Editing a small binder for a bacterial acyltransferase, one residue at a time

The target is an acyltransferase from Pseudomonadota, possibly a single domain of the full protein.

Target sequence: MNRFNPGYFTEDELRDFGIASVGVNVRVARNCTIIGLANISIGDNVRIDGYSTITASGEGFFKLGSYIHLGGHSTILATGGVVMDDFTCISHGVRIYTTSDDYSGEIITNP

Starting binder, 81 residues: SPPPVRVHLPPNTVYELFDADGRLLKSGRTDEDLEAGPLQPGERIRFVAPLPFKPSEGAEPVTERVENTLVVERDSTVRFR

Every structure and every outcome described here comes from computer prediction; none was measured in a laboratory.

Does the Arg79Gln design still hold onto the target as well as the starting design, which is the first current lead?

Prediction: No, it is expected to hold on far less well, so the lead is unchanged. Arg79 sits in the binder's last strand, where it packs on the target's Val83 and Asp85 and forms a salt bridge with Asp85. With Gln79 the model settles on no reliable docked arrangement. Glutamine is polar but uncharged, so losing the salt bridge is a likely part of the problem.

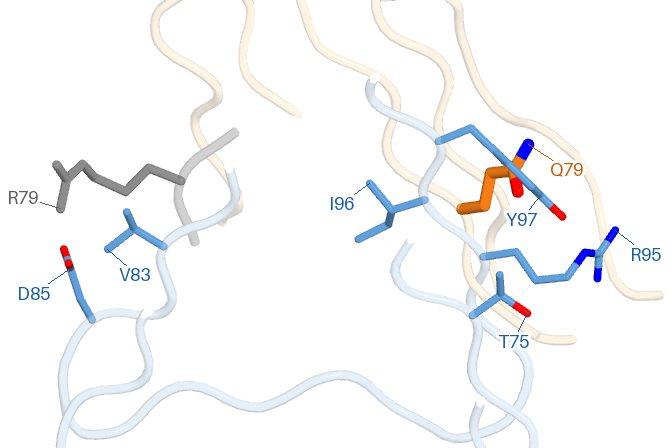
Arg79Gln in close-up, with the old side chain gray, the new one orange and target residues including Val83 and Asp85 blue. Only one of the repeated predictions is pictured each time, with dashes for its possible hydrogen bonds; some don't hold up in repeat predictions, and the text doesn't count them.

Gain, loss or neutral: how would you label the Val78Phe design with respect to binding?

Prediction: Loss, and a large one in the modelled ranking; the lead stays as it was. Val78 is next door in the same strand. Its backbone hydrogen-bonds with the backbones of the target's Gly81 and Val83, and its side chain packs on Thr98. The phenylalanine version gives no dependable pose. Phenylalanine is much larger than valine, so crowding is a reasonable guess.

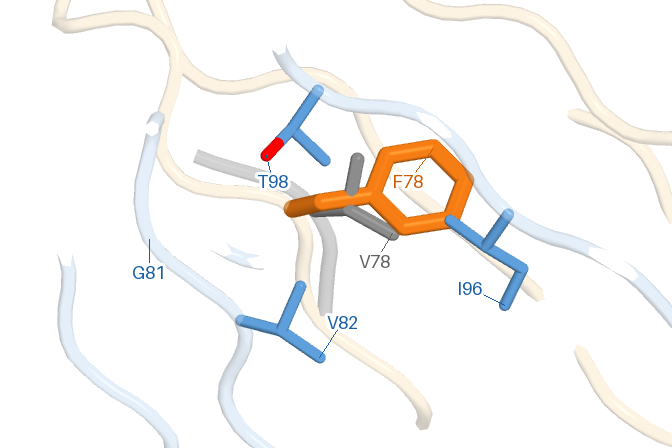
Val78Phe in close-up, with the target's Gly81, Val82, Ile96 and Thr98.

True or false: relative to the current lead, Leu70Glu would favor binding to the target.

Prediction: False; it would disfavor binding, by a wide margin, and it is not carried forward. Leu70, in the binder's fifth strand, packs on the target's Ile96, one greasy side chain against another. Once glutamate is there, the model no longer places the binder with any confidence. The likely reason is that a negative charge is a poor partner for isoleucine.

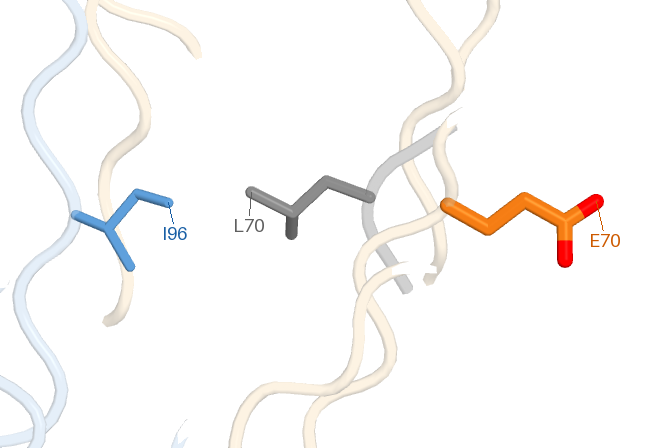
Leu70Glu in close-up, with the target's Ile96.

Is it true that Arg6Tyr would leave binding to the target unaffected?

Prediction: No, binding would drop, plainly though not drastically, and the lead remains the starting design. Arg6 lies in the binder's first strand, pairing backbone to backbone with the target's Tyr97 and packing on it. Tyr6 does both of these things too. Nearby, the binder's Pro4 now packs on Thr99 and Val5 on Thr98. The contacts therefore look no poorer, and they don't explain the loss.

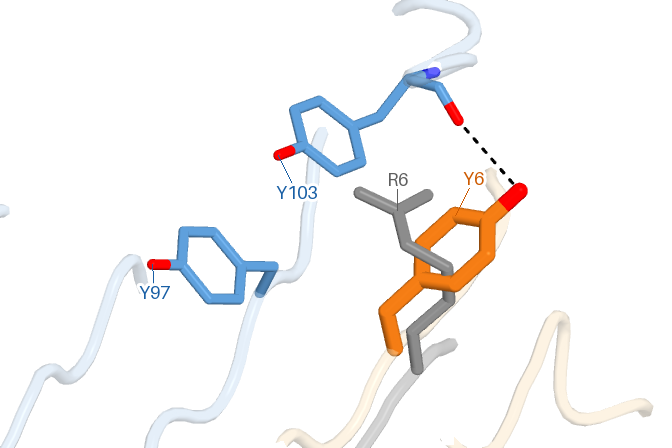
Arg6Tyr in close-up, with the target's Tyr97 and Tyr103.

How does the Val5Met replacement alter the interaction between the binder and the target?

Prediction: The interaction is diminished, by a plain amount, and the lead is kept. Val5 is in the loop just before the first strand, only grazing the target's Tyr97 and Thr98. Met5 packs on Ile96 instead, and elsewhere the binder's Pro52 picks up His92. Those additions don't bring a better predicted ranking. Methionine is longer and more flexible than valine, which may cost more than the new contacts return.

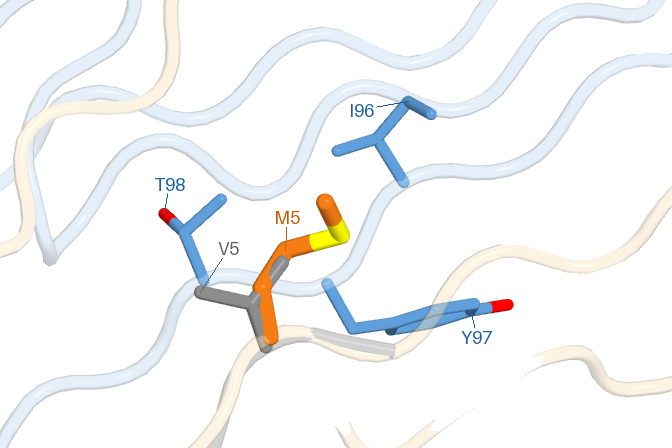
Val5Met in close-up, with the target's Ile96, Tyr97 and Thr98.

Does the Val5Ala design, at the same loop position, hold onto the target as well as the current lead?

Prediction: No, it is modelled as holding on far less well, so Val5 stays. The valine makes only slight contact with Tyr97 and Thr98, yet with alanine the docked pose is no longer reliable. Alanine offers less greasy surface than valine, which may matter, but such light contacts don't account for so large a fall.

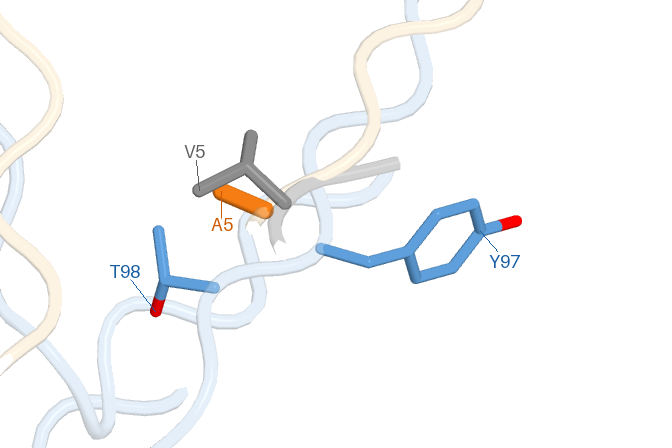
Val5Ala in close-up, with the target's Tyr97 and Thr98.

Gain, loss or neutral: which label fits the Phe80Ile design?

Prediction: Neutral; it ranks about level with the lead, which is retained. Phe80, in the last strand, packs on the target's Val82, Met84, Thr88, Ile90 and Ile96, while its backbone pairs with Val83 and Asp85. Ile80 keeps the backbone pairing and the packing on Met84, Thr88 and Ile90, but gives up Val82 and Ile96. The binder's Asn68 also comes to pack on Thr88. Isoleucine is smaller but still greasy, which probably lets it stand in for the aromatic ring.

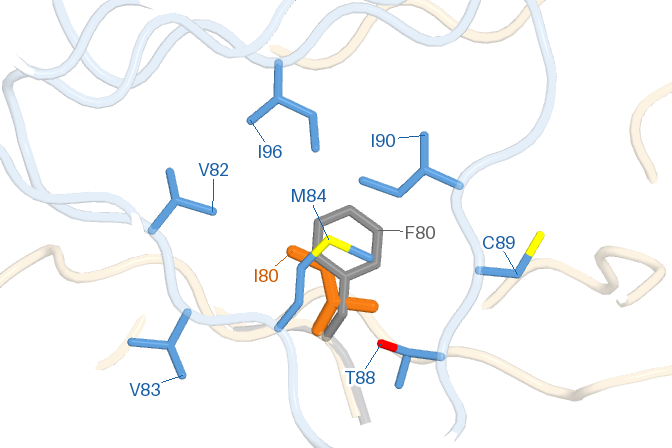
Phe80Ile in close-up, with target residues including Val82, Met84, Thr88, Ile90 and Ile96.

True or false: Val7Pro would favor binding, compared with the current lead.

Prediction: False; it would disfavor binding, and severely, so the lead is untouched. Val7 is in the first strand, and its own contact with the target, at Arg95, is slight. With proline the model finds no pose it can trust. Proline has no backbone N-H to give and fits poorly into strands, so it may disturb the strand whose neighbors, Arg6 and His8, pair with the target.

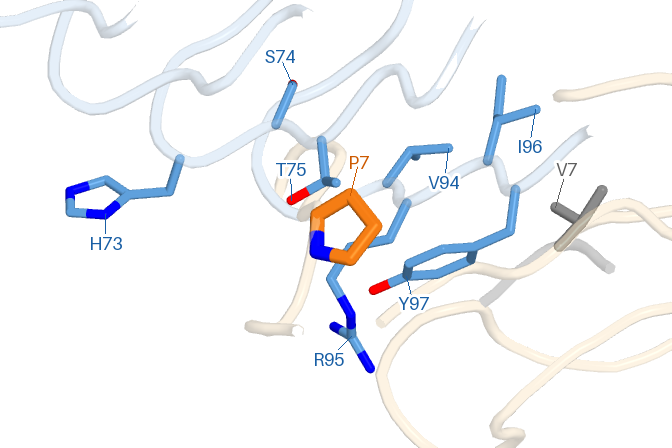
Val7Pro in close-up, with target residues including Val94, Arg95, Ile96 and Tyr97.

Is it true that Leu9Gly would leave binding essentially as it is?

Prediction: No, binding would drop, by a large amount, and the replacement is dropped too. Leu9, near the end of the first strand, packs on the target's Val94. Gly9 leaves the binder without a confident placement. Glycine has no side chain to offer Val94, and it also makes the backbone more flexible; either could contribute.

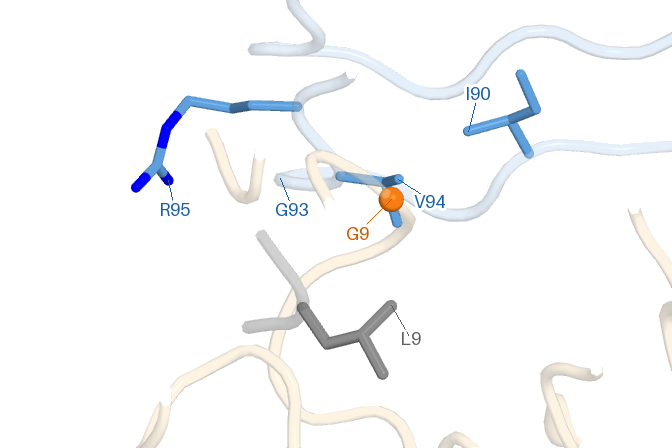
Leu9Gly in close-up, with the target's Ile90, Gly93, Val94 and Arg95.

What does the Pro4Asn replacement do to the interaction between the binder and the target?

Prediction: The interaction is strongly diminished, and the lead carries on unchanged. Pro4 is in the loop leading to the first strand and has only passing contact with Tyr97 and Thr98. With Asn4 the predicted docking becomes unreliable. Asparagine is polar and less rigid than proline, so a looser loop is possible, though the contacts themselves don't show why the effect is so large.

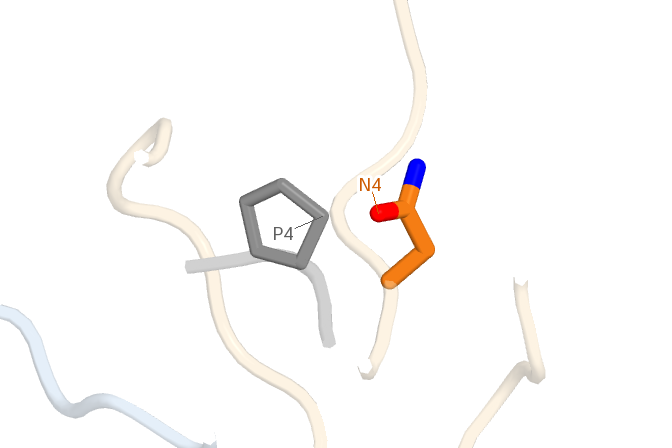
Pro4Asn in close-up, with no target residue near enough to be drawn.

Would the Phe80Asn design, back in the last strand, grip the target as well as the current lead?

Prediction: No, it is expected to grip far less well, and Phe80 stays in place. This is the side chain that packs among Val82, Met84, Thr88, Ile90 and Ile96. Isoleucine could replace it at no clear cost, but asparagine leaves no trustworthy pose. Asparagine is polar where the surroundings are mostly greasy, which probably explains the difference.

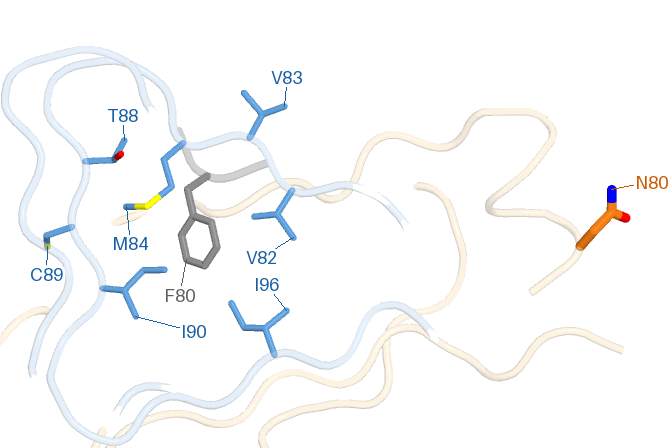
Phe80Asn in close-up, with target residues including Val82, Met84, Thr88, Ile90 and Ile96.

Gain, loss or neutral: what does the Val78Tyr design deserve?

Prediction: Loss, again a large one, with the lead unmoved. The valine's packing on Thr98 and its backbone pairing with Gly81 and Val83 are at stake, and with tyrosine no confident pose comes back. Tyrosine is bulky, as phenylalanine was here, and its hydroxyl brings no rescue. Size remains the simplest inference for both.

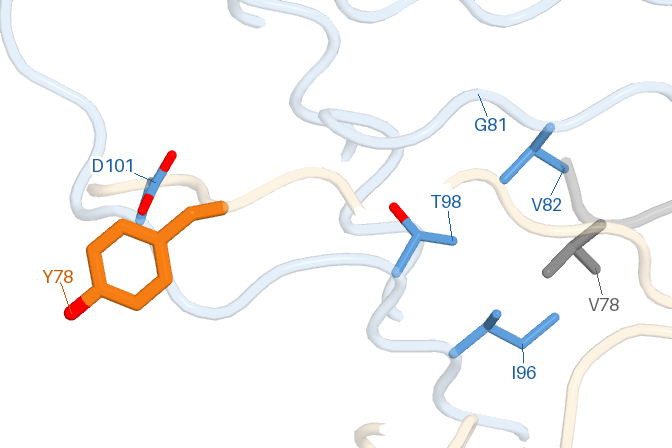
Val78Tyr in close-up, with the target's Gly81, Val82, Ile96, Thr98 and Asp101.

True or false: relative to the current lead, Ala49Ser would favor binding to the target.

Prediction: True. The modelled improvement is plain, and the design with Ser49 becomes the new lead. Residue 49 is in the binder's fourth strand and only brushes the target's Ser91, before and after. The one listed change is at a distance, where the binder's Val5 now packs on Thr98. Serine is small and polar, which suits a serine neighbor, but so light a contact leaves the gain largely unexplained.

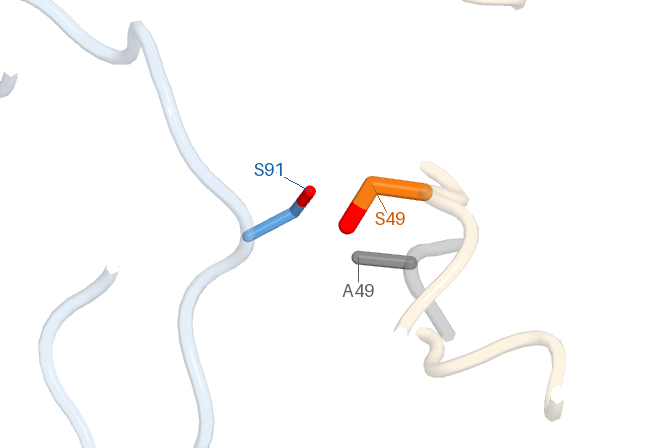
Ala49Ser in close-up, with the target's Ser91.

Is it true that Ser56Leu, made on the Ser49 lead, would leave binding unaffected?

Prediction: Yes, essentially unaffected, so the lead keeps Ser56. This residue sits in a loop and has no lasting contact with the target, as serine or as leucine. A greasier side chain has nothing on the target to pack against here, which fits the flat result.

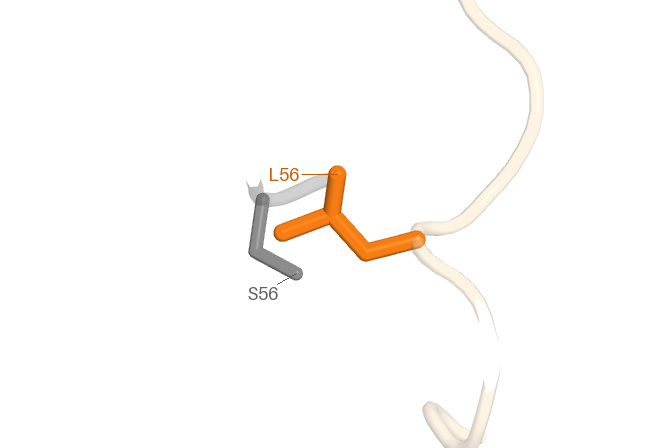
Ser56Leu in close-up, with no target residue near enough to be drawn.

How does the Arg79Lys replacement change the interaction between the binder and the target?

Prediction: The interaction is diminished, plainly but less than with glutamine, and Arg79 is kept. Lys79 still packs on Val83 and Asp85 and still forms the salt bridge with Asp85. Keeping the positive charge may be why a confident pose survives. The listed contacts are the same, so they don't show why arginine is preferred.

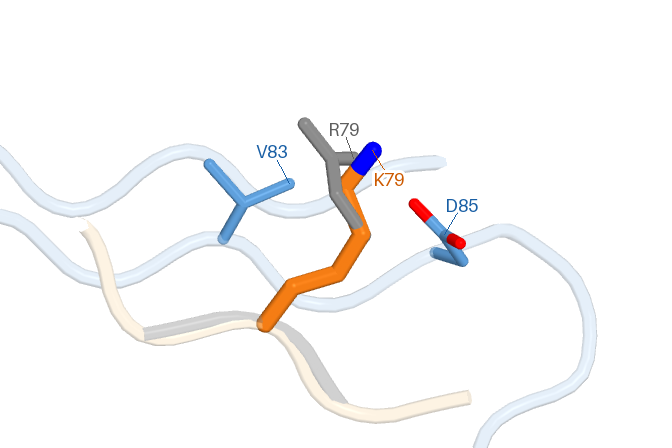
Arg79Lys in close-up, with the target's Val83 and Asp85.

Does the Phe80Leu design hold onto the target as well as the Ser49 lead?

Prediction: Yes, and even better, by a plain margin, so Leu80 joins Ser49 in the lead. Leu80 keeps the backbone pairing with Val83 and Asp85, packs on Met84 and Ile96, and gains a hydrogen bond from its backbone to Thr88. In exchange, packing on Val82 and Ile90 goes, as does the contact between the binder's Val7 and Ile96. Leucine is greasy yet smaller than phenylalanine, which may suit this spot, although the count of neighbors alone wouldn't suggest a gain.

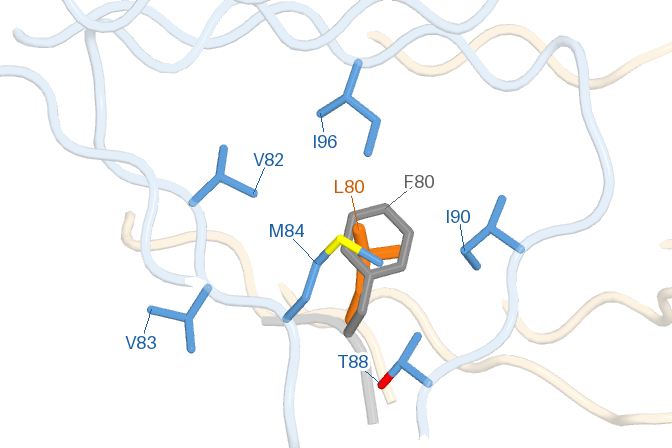
Phe80Leu in close-up, with target residues including Val82, Met84, Thr88, Ile90 and Ile96.

The best design overall carries Ala49Ser/Phe80Leu, and it is predicted to rank far above the starting design.

Final binder sequence: SPPPVRVHLPPNTVYELFDADGRLLKSGRTDEDLEAGPLQPGERIRFVSPLPFKPSEGAEPVTERVENTLVVERDSTVRLR

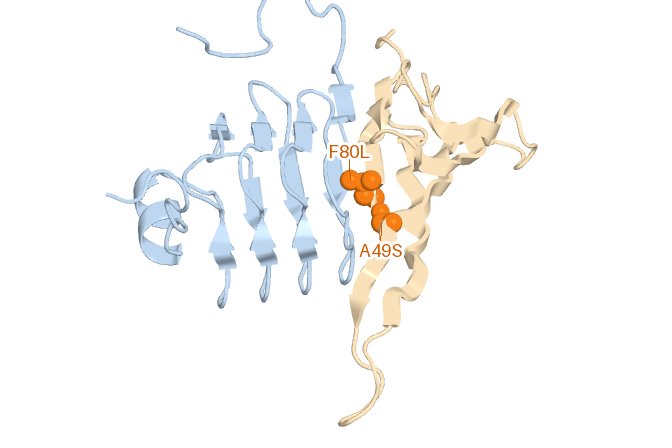
The whole final complex, with the target pale blue, the binder pale orange and the side chains that differ from the start shown as orange spheres.

What does this target want from a binder? The predictions favor two edge contacts: a first strand pairing with the target's Arg95 and Tyr97, and a last strand pairing with Gly81, Val83 and Asp85. In the last strand, keep position 78 a modest valine, since both large aromatics fail there. Keep arginine at 79, facing Asp85; lysine is a weaker substitute and uncharged glutamine a much worse one. Position 80 wants a greasy side chain: leucine looks best, isoleucine about matched phenylalanine in the earlier background, and polar asparagine should be avoided. At 70, a greasy residue suits Ile96 and a negative charge does not.

Around the first strand, the predictions favor leaving Pro4, Val5, Arg6, Val7 and Leu9 alone. Avoid proline within the strand and glycine at its end. Light contact doesn't mean a position is free to change: 4, 5 and 7 barely touch the target in the starting design, yet replacements there are costly. Serine at 49 helps for reasons the contacts leave open, while 56 appears indifferent to the one change tried. Pro3, His8, Asn68, Thr77 and Arg81 also touch the target in the final model, but none was varied, so how much each matters remains an open question.